Computed Effects of Sequence Edits in an Antibody Fv Against a Dodecin Family Protein

Target, a dodecin family protein from Actinomycetota: MRYAEIRLVSGDVHAVEGTLEEVEKGLSDAARSGQARLAWFKEHDTGDQIGINPAHVAVLRASETSD

Starting antibody Fv, heavy chain (H:) then light chain (L:), each numbered sequentially from its first residue: VH: QVQLPESGPRLVKPSETLSLTCSVSGESIDSDRDFVTWIRQHPGKGLEWIGNIDLSGITDYSPSLKTRLTISIDTSKNQFYLRLNSATAADTAVYYCARLTLGSPKNPDQDDDTEVWGQGTTVTVSS VL: DIVMTQSPLSLPVTPGEPASISCRSSQSVQLLPNIQLLDWYLQKPGQSPQLLIYLASKRFSGVPDRFSGSGSGTYFTLKISRVEAEDVGVYYCMQLAGEAHTFGQGTKVEIK

Predicted starting complex, target first:
């Protein structure tokens, strides 16, 4: 299973479904469209939708599970 | 065929409202993928960003114009509007609209975005 | 506002030769290491601007591969590997990291 970890400047970490490249495109699409726009992802553990402000992202890390 | 004709009065008197329409043709109905940008170019000068709007109506405005600026959409007509209140001679420029349609979020490494520009319309603010 | 400074402002070229244009920003335009909020536009004589390169290094659809972009943070370069007559016009960098999106002053490329 592929997912990415998004660490915000607040220190909060969110695991979202997608490859690193898919998540980067979501963030850049939101940033290119406007300052108020959120990038929407599916949270890995819960399946819930989560909106991420690209300007608040501090670290993006690819992850993979063997389970 | 996608086209973005800009229209509006070419002469605006000082203190009046500069109003432009960008008519968009095309088949995209995905409001998360379509954005319209307004840009202007003063005589003999470079480009200046005015603002953006998406099909859901979310806007970003240039801070220097924000207090006088309204960008809006009428989705039933596929038209985008620029209103700049209290016009001055400093607003004399060629005004462009451009439509950017972002490619599928499922194709992260592709270059299937599209961009279409209007021809530009010259607006003169003069008594 | 983030100030964008282009160099050179005028660039006479001989067809078939390479050309290079630099763009420097007063603040970082990096969102993430692989996401540089910097675009390059070309405005050919008498035409509307057209997007050439987005996110610093990605060629827009239909742009010939003789155009390439690079850079990160505050310093960016547009290169044309072999200039053709159709490449004349004014090139602009633009940042979209700030609240105000701002262009450089433009670089006029012309055949000498």
């Amino acid at each position: 299973m592929r997912y990415a970890e998004i660490r915000l400047v607040s220190g909060d970490v969110h695991a979202v479904e997608g490859t690193l490249e898919e998540v980067e495109k979501g963030l850049s699409d939101a940033a290119r469209s406007g300052q108020a726009r959120l990038a929407w992802f599916k949270e890995h553990d819960t399946g819930d939708q989560i909106g991420i402000n690209p300007a608040h992202v501090a670290v993006l890390r690819a992850s993979e599970t063997s389970d | 065929q996608v086209q973005l004709p800009e229209s509006g009065p070419r002469l605006v008197k000082p203190s009046e409202t500069l109003s432009l329409t960008c008519s968009v043709s095309g088949e995209s109905i995905d409001s998360d993928r379509d954005f319209v940008t307004w840009i202007r170019q003063h005589p003999g000068k470079g480009l200046e960003w005015i603002g953006n709007i998406d099909l859901s109506g979310i806007t970003d405005y240039s801070p220097s114009l924000k207090t006088r600026l309204t960008i809006s959409i009428d989705t039933s007509k596929n038209q985008f509007y620029l209103r700049l209140n209290s016009a001055t001679a400093a607003d004399t420029a060629v005004y462009y609209c451009a439509r950017l349609t972002l490619g599928s979020p499922k194709n992260p490494d592709q270059d299937d975005d599209t961009e279409v520009w209007g021809q530009g319309t010259t607006v003169t603010v003069s008594s | 506002d983030i100030v964008m400074t282009q160099s050179p402002l005028s660039l006479p070229v001989t067809p078939g030769e390479p050309a290079s244009i630099s763009c420097r920003s007063s603040q970082s335009v990096q969102l993430l290491p692989n996401i540089q909020l910097l675009d390059w536009y070309l405005q050919k004589p008498g035409q509307s601007p057209q997007l050439l390169i987005y996110l610093a290094s990605k060629r827009f659809s239909g742009v010939p591969d003789r155009f390439s972009g690079s850079g990160s943070g505050t310093y960016f370069t547009l290169k044309i590997s072999r200039v053709e007559a159709e490449d004349v016009g004014v090139y602009y960098c633009m940042q979209l990291a700030g609240e105000a999106h701002t262009f450089g002053q433009g670089t006029k490329v012309e055949i000498k």

The structures are predicted models, and the binding verdicts are computed from how those modelled interfaces score, not measured.

1. The first mutant was H:P108H/L:I35D/L:G98Y. In the starting design, H:Pro108 (CDR-H3) packed against target Glu21, Glu22 and Lys25, L:Ile35 (CDR-L1) lay against target Glu24 and Ser28, and the backbone of L:Gly98 (CDR-L3) hydrogen-bonded to target Gln35. With these edits, contact with the target was predicted to weaken, and the starting design remained the current lead. H:His108 held no lasting contact, L:Asp35 sat near the like-charged Glu24, and L:Tyr98 only grazed Gln35. L:Asn34 also lost its hydrogen bond to Glu24. Repulsion between the acids probably contributed, though the edits were not separated.

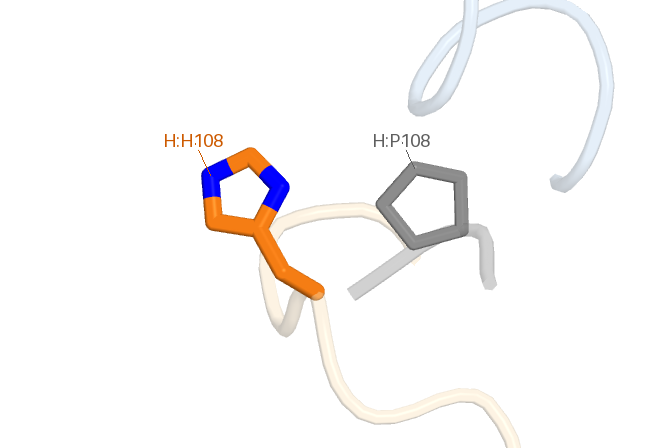
Close-up of H:P108H with the old binder laid onto the new pose, old side chain gray and new one orange; target residues are blue in these views, but none is close enough to be drawn here. Dashes in these pictures mark polar contacts in a single prediction; a bond that most other predictions lack is treated as absent in the text.

2. The next mutant was H:P105S/L:T31 in place of Leu/L:Y54F, that is, H:P105S/L:L31T/L:Y54F. H:Pro105 (CDR-H3) had made only marginal contact with target Lys25, L:Leu31 (CDR-L1) had packed on target Pro54, and L:Tyr54 (framework) had covered target Arg32. Following these edits, the complex was predicted to be less stable, so none was kept. The backbone of H:Ser105 hydrogen-bonded to Lys25, the L:Thr31 side chain hydrogen-bonded to the backbone of Pro54, and L:Phe54 still packed on Arg32. However, H:Pro108 lost Glu22 and Lys25, and L:Asn34 lost Glu24. The new polar contacts may not have repaid those losses.

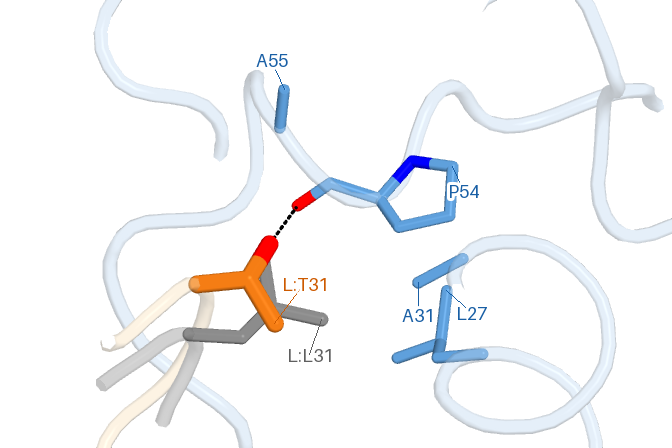
Close-up of L:L31T with target Leu27, Ala31, Pro54 and Ala55.

3. H:Q110L was a single edit in CDR-H3, at a position where H:Gln110 had no lasting contact with the target. With it engineered in, the target was predicted to find the binder an unchanged partner, and the current lead stood. H:Leu110 likewise made no lasting contact. A side chain away from the target probably has little direct influence on binding, whether polar or greasy.

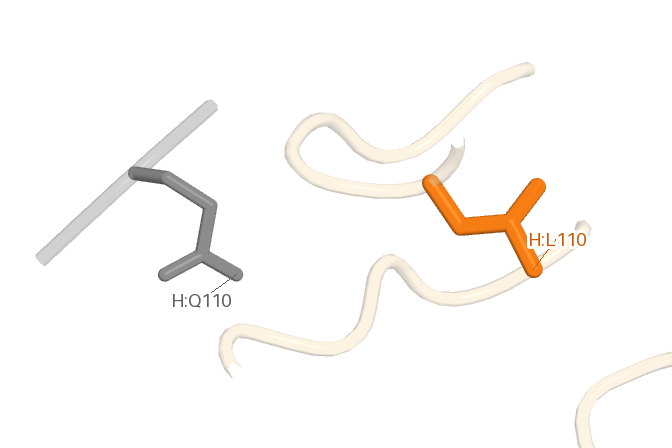
Close-up of H:Q110L with the old binder laid onto the new pose; no target residue is close enough to be drawn.

4. H:P108Y changed one CDR-H3 residue, H:Pro108, which packed on target Glu21, Glu22 and Lys25. The predicted verdict for binding was no change, and proline was retained. H:Tyr108 kept its packing on Glu22 and Lys25 but gave up Glu21. The larger aromatic ring probably preserved enough of the surface contact to offset that loss.

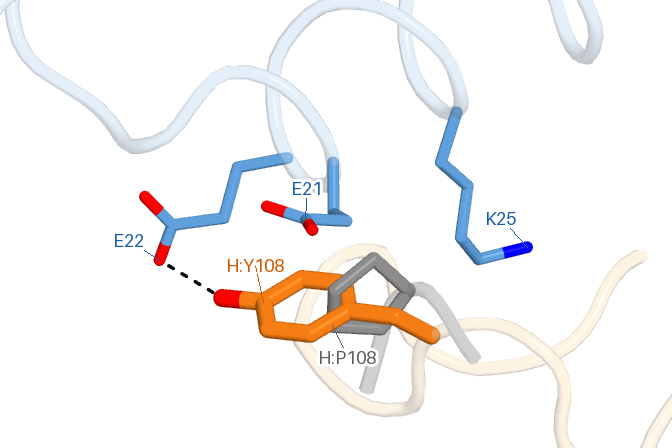
Close-up of H:P108Y with target Glu21, Glu22 and Lys25.

5. The mutant H:L102A/H:S104V/L:L31F altered two CDR-H3 residues and one in CDR-L1. H:Leu102 had packed on target Asp29, H:Ser104 had been only marginally close to target Lys25, and L:Leu31 had packed on target Pro54. Of the two, the current lead was predicted to be the better binder by a wide margin. The mutant's modelled placement was too uncertain for its new contacts to be read. Shrinking leucine to alanine removes nonpolar surface, which may have hurt, but the edits came together and the loss cannot be assigned.

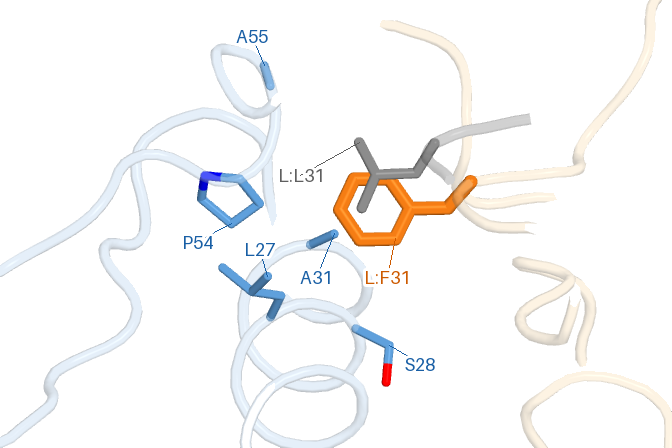
Close-up of L:L31F with target Leu27, Ser28, Ala31, Pro54 and Ala55.

6. H:D60Y/L:Y54D came next. H:Asp60 (CDR-H2) had packed on target Gly34 while its side chain hydrogen-bonded to the backbone of target Gln35; L:Tyr54 had packed on target Arg32. With both edits applied, contact with the target was expected to weaken, and the current lead was unchanged. H:Tyr60 packed on Ser33, Gly34 and Arg37, and L:Asp54 formed a salt bridge with Arg32. H:Asn52 and H:Pro105 gained contacts, but H:Phe35 lost Ser33 and H:Pro108 lost Glu21 and Glu22. Losing the acid's hydrogen bond at Gln35 may have mattered as well.

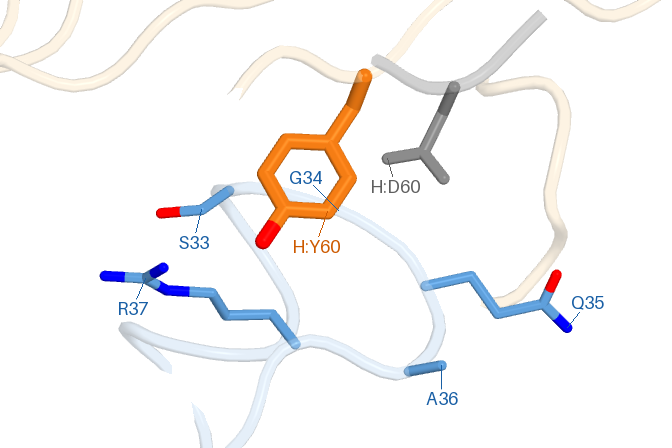
Close-up of H:D60Y with target Ser33, Gly34, Gln35, Ala36 and Arg37.

7. The mutant H:L102F/L:A97K paired a CDR-H3 edit with one in CDR-L3. H:Leu102 had packed on target Asp29, and L:Ala97 had been only marginally close to target Gln35. Following these edits, the complex was predicted to be more stable, and both were carried forward in a new current lead. H:Phe102 packed on Asp29 and also Arg32, while the backbone of L:Lys97 hydrogen-bonded to Gln35. L:Asp39 gained a salt bridge with Arg32, although H:Asp113 now lay near the like-charged Asp29. The larger aromatic side chain probably helped by covering more of the target, but its share was not isolated.

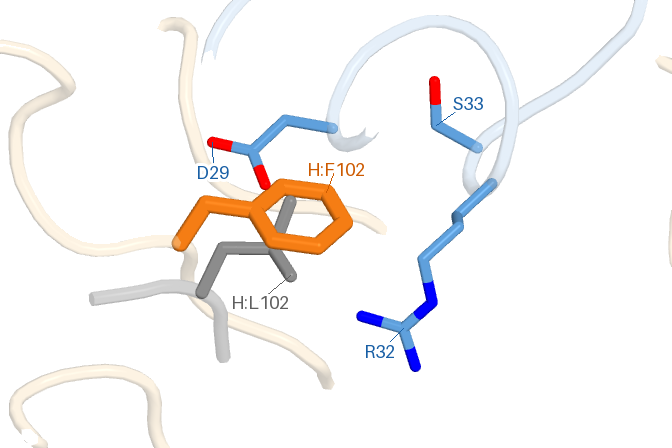
Close-up of H:L102F with target Asp29, Arg32 and Ser33.

8. H:R33L addressed CDR-H1, where H:Arg33 formed a salt bridge with target Asp29 but also sat near the like-charged Lys25. If this edit was engineered in, the target was predicted to find an unchanged partner, so arginine stayed. H:Leu33 packed on Asp29, and H:Phe35 gained packing on Arg32. The lost salt bridge was perhaps balanced by relief from the nearby positive charge and by the added packing.

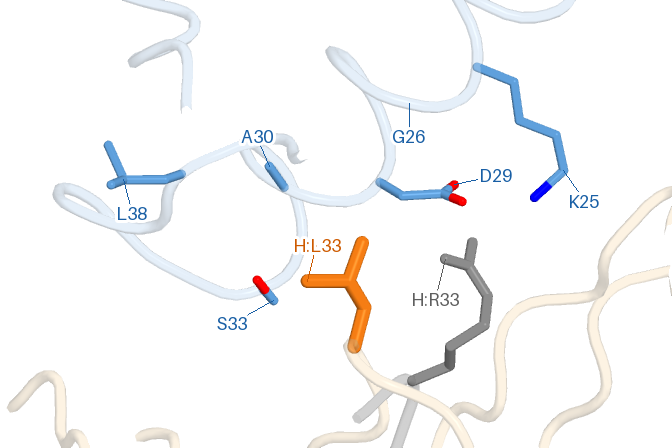
Close-up of H:R33L with target Lys25, Gly26, Asp29, Ala30, Ser33 and Leu38.

9. H:R33D/H:D109H/H:D113E combined one CDR-H1 edit with two in CDR-H3. H:Arg33 had the contacts just described, H:Asp109 had none that lasted, and H:Asp113 formed a salt bridge with target Lys25 while lying near target Asp29. The predicted verdict for binding was impairment, and none of the edits was kept. H:Asp33 and H:Glu113 made no lasting contact, and H:His109 only skimmed Glu22. The backbone of H:Phe102 gained a hydrogen bond to Lys25, but H:Pro108 lost Glu21 and Lys25, and L:Gly98 lost Gln35. Loss of the salt bridges is a likely contributor.

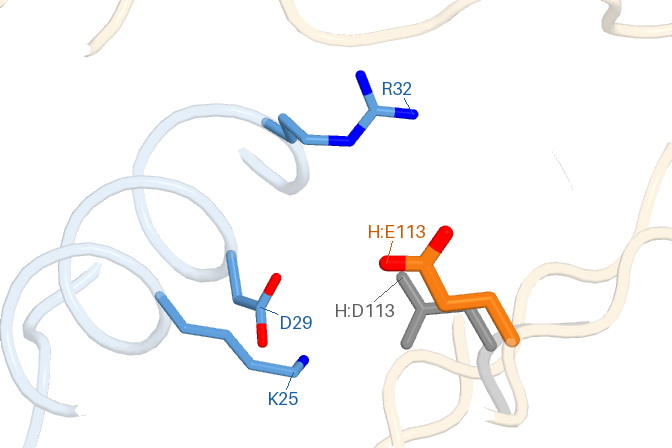
Close-up of H:D113E with target Lys25, Asp29 and Arg32.

10. In H:D60E/L:I35H, the first edit lengthened an acid in CDR-H2 and the second replaced a nonpolar CDR-L1 residue. In the current lead, H:Asp60 packed on target Gly34, hydrogen-bonded to the backbone of Gln35 and Ala36, and formed a salt bridge with Arg37; L:Ile35 packed on target Glu24 and Ser28. Of the two, the current lead was predicted to be the better binder. H:Glu60 kept those polar contacts and added packing on Gln35 and Ala36, whereas L:His35 touched Glu24 but not Ser28. L:Asn34 and L:Asp39 lost their contacts with Glu24 and Arg32. The lost light-chain contacts may explain the decline better than anything at H:60.

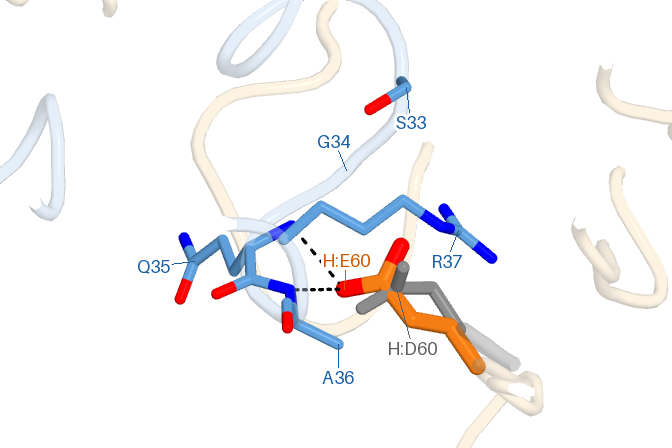
Close-up of H:D60E with target Ser33, Gly34, Gln35, Ala36 and Arg37.

11. H:S56R placed a long, positively charged side chain in CDR-H2, where H:Ser56 had no lasting target contact. With this edit applied, contact with the target was predicted to persist unchanged, and serine was retained. H:Arg56 came only marginally near target Trp40. Without a firm new contact, the added length and charge probably had little to act on.

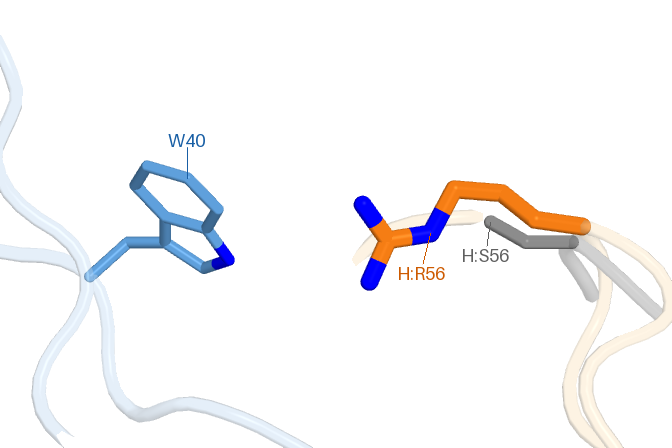
Close-up of H:S56R with target Trp40.

12. L:G98Y was tested alone in CDR-L3, where the backbone of L:Gly98 hydrogen-bonded to target Gln35. Following this edit, the complex was predicted to be equally stable, and glycine stayed in the current lead. L:Tyr98 only brushed Gln35, and the backbone hydrogen bond was gone. The contacts do not show what compensated; that bond may simply have contributed little.

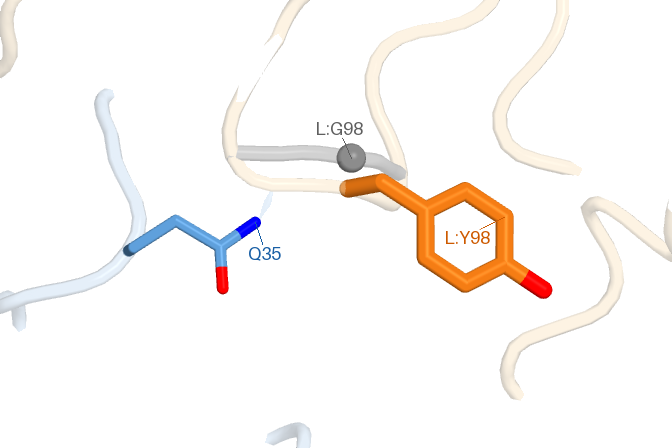
Close-up of L:G98Y with target Gln35.

13. H:D54Y replaced an acid in CDR-H2 that packed on target Arg37 and formed a salt bridge with it. With this edit, the target was predicted to find the mutant a much looser partner, and aspartate was kept. H:Tyr54 packed on Ser33 and Arg37 and hydrogen-bonded to Ser33. Its neighbours fared poorly: H:Arg33 lost its salt bridge with Asp29, and H:Phe35 lost Ser33. A neutral tyrosine cannot replace the acid's charge pairing with Arg37, a likely part of the loss.

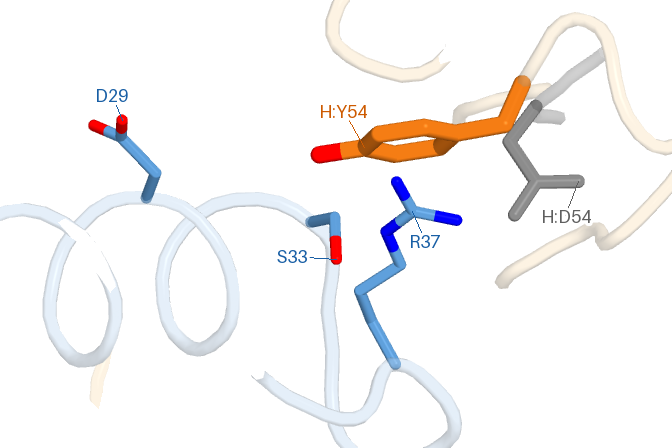
Close-up of H:D54Y with target Asp29, Ser33 and Arg37.

14. The mutant H:S56R/H:P108V/L:H101R drew on CDR-H2, CDR-H3 and CDR-L3. H:Ser56 had no lasting contact, H:Pro108 packed on target Glu21, Glu22 and Lys25, and L:His101 was only marginally close to target Arg32. The predicted verdict for binding was improvement, and all these edits entered the new current lead. H:Arg56 still made no lasting contact, H:Val108 kept the proline's packing, and the L:Arg101 side chain hydrogen-bonded to the backbone of Arg32. H:Phe35 gained packing on Arg32, while L:Asp39 lost its salt bridge there. The new hydrogen bond may have helped, but no single edit can be credited.

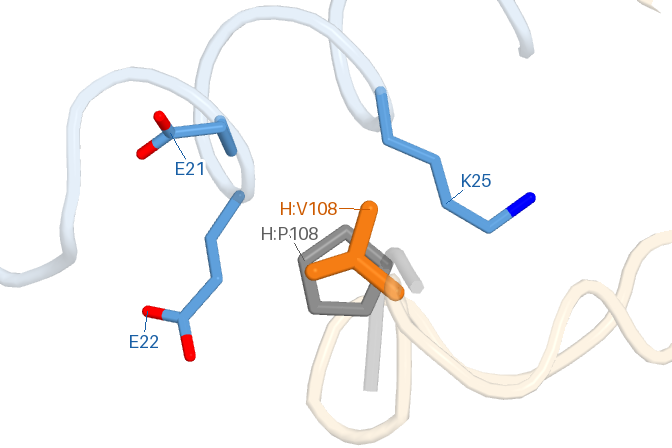
Close-up of H:P108V with target Glu21, Glu22 and Lys25.

15. H:F102L/L:N34Q/L:R101T followed. H:Phe102 packed on target Asp29, Arg32 and Ser33, the side chain of L:Asn34 (CDR-L1) hydrogen-bonded to target Glu24, and L:Arg101 hydrogen-bonded to the backbone of Arg32. Of the two, the current lead was predicted to be the better binder. H:Leu102 reached only Asp29, L:Gln34 kept its hydrogen bond and added packing on Glu24, and L:Thr101 made no lasting contact. H:Phe35, H:Asn52 and H:Asp113 also lost contacts. The smaller side chains at H:102 and L:101 probably left target surface uncovered.

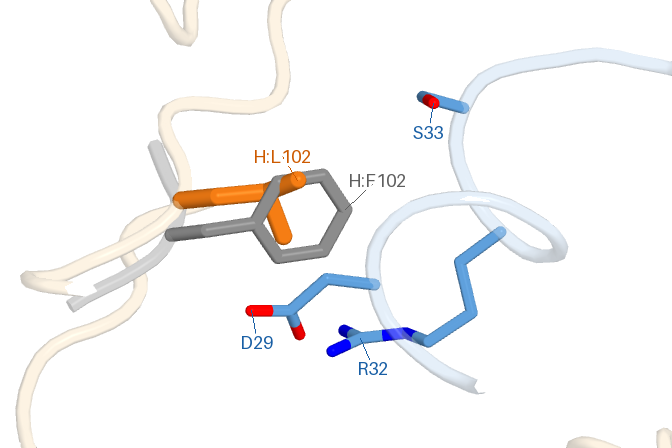
Close-up of H:F102L with target Asp29, Arg32 and Ser33.

16. H:S104D put an acid into CDR-H3, where H:Ser104 was only marginally close to target Lys25. With this edit applied, contact with the target was predicted to persist unchanged, and serine remained. H:Asp104 was no more firmly engaged with Lys25. Opposite charge alone apparently brought no benefit without a settled contact.

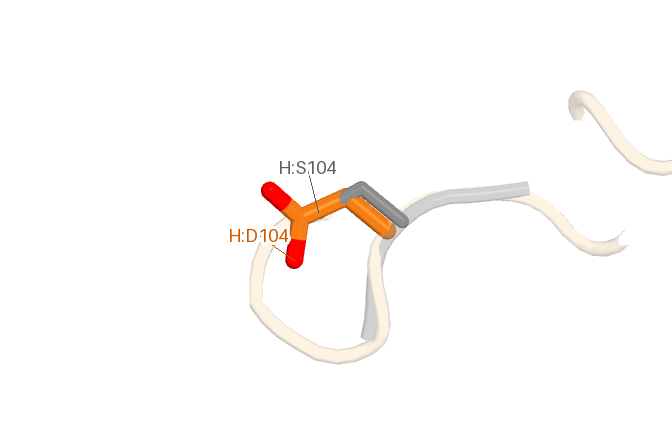
Close-up of H:S104D; no target residue is close enough to be drawn.

17. H:R33L was tried again, now with H:Arg56, H:Val108 and L:Arg101 in the background. H:Arg33 still paired with target Asp29 and lay near Lys25. Following this edit, the complex was predicted to be more stable, and leucine was carried forward. H:Leu33 packed on Asp29, Ala30, Ser33 and Arg37, and its backbone hydrogen-bonded to Ser33. L:Arg101 also gained a hydrogen bond to the backbone of Ala31. The broader packing, compared with Asp29 alone in the earlier background, may explain why the same edit now helped.

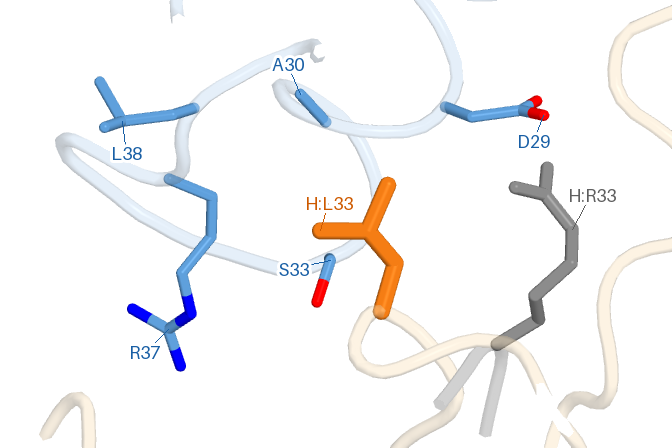
Close-up of H:R33L with the old binder laid onto the new pose, showing target Asp29, Ala30, Ser33, Arg37 and Leu38.

This last mutant was the best design overall, predicted to bind far better than the starting Fv. It carries H:R33L/H:S56R/H:L102F/H:P108V/L:A97K/L:H101R.

Final antibody Fv, heavy chain then light chain: VH: QVQLPESGPRLVKPSETLSLTCSVSGESIDSDLDFVTWIRQHPGKGLEWIGNIDLRGITDYSPSLKTRLTISIDTSKNQFYLRLNSATAADTAVYYCARLTFGSPKNVDQDDDTEVWGQGTTVTVSS VL: DIVMTQSPLSLPVTPGEPASISCRSSQSVQLLPNIQLLDWYLQKPGQSPQLLIYLASKRFSGVPDRFSGSGSGTYFTLKISRVEAEDVGVYYCMQLKGEARTFGQGTKVEIK

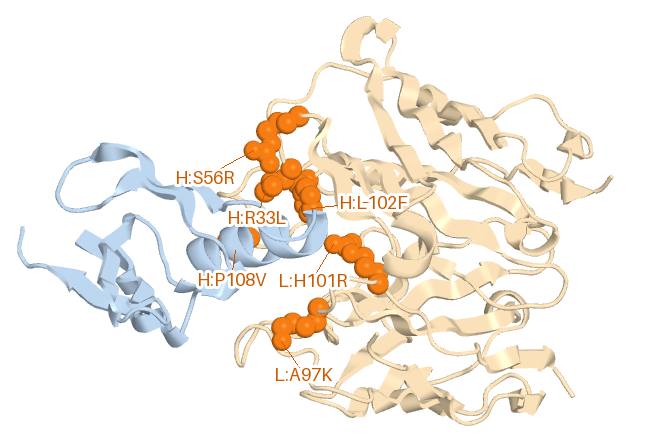
The whole final complex, with the target pale blue, the binder pale orange and the side chains that differ from the start shown as orange spheres.

The predictions favor a binder that meets target Asp29, Arg32 and Ser33 with nonpolar bulk. Phenylalanine at H:102 fits this best, since the mutants with leucine or alanine there fared worse, though always alongside other edits. Leucine at H:33 helped only in the later background, and aspartate there appeared in a weaker mutant.

Around target Arg37, an acid at H:54 has the clearest support: tyrosine, tested alone, was predicted to be far worse. Aspartate at H:60 is also favored, more tentatively, because its replacements were tested only in combination. At H:108, compact proline or valine and larger tyrosine all appear workable against Glu21, Glu22 and Lys25; histidine is doubtful.

On the light chain, a nonpolar residue at L:35 suits target Glu24 and Ser28, and an acid beside Glu24 is best avoided. Arginine at L:101 is favored for its reach to the backbone of Ala31 and Arg32, again without isolated proof. Edits at H:104, H:110 and L:98 changed little when made alone, as did arginine at H:56. Charge or size added where no firm contact forms is therefore a poor investment.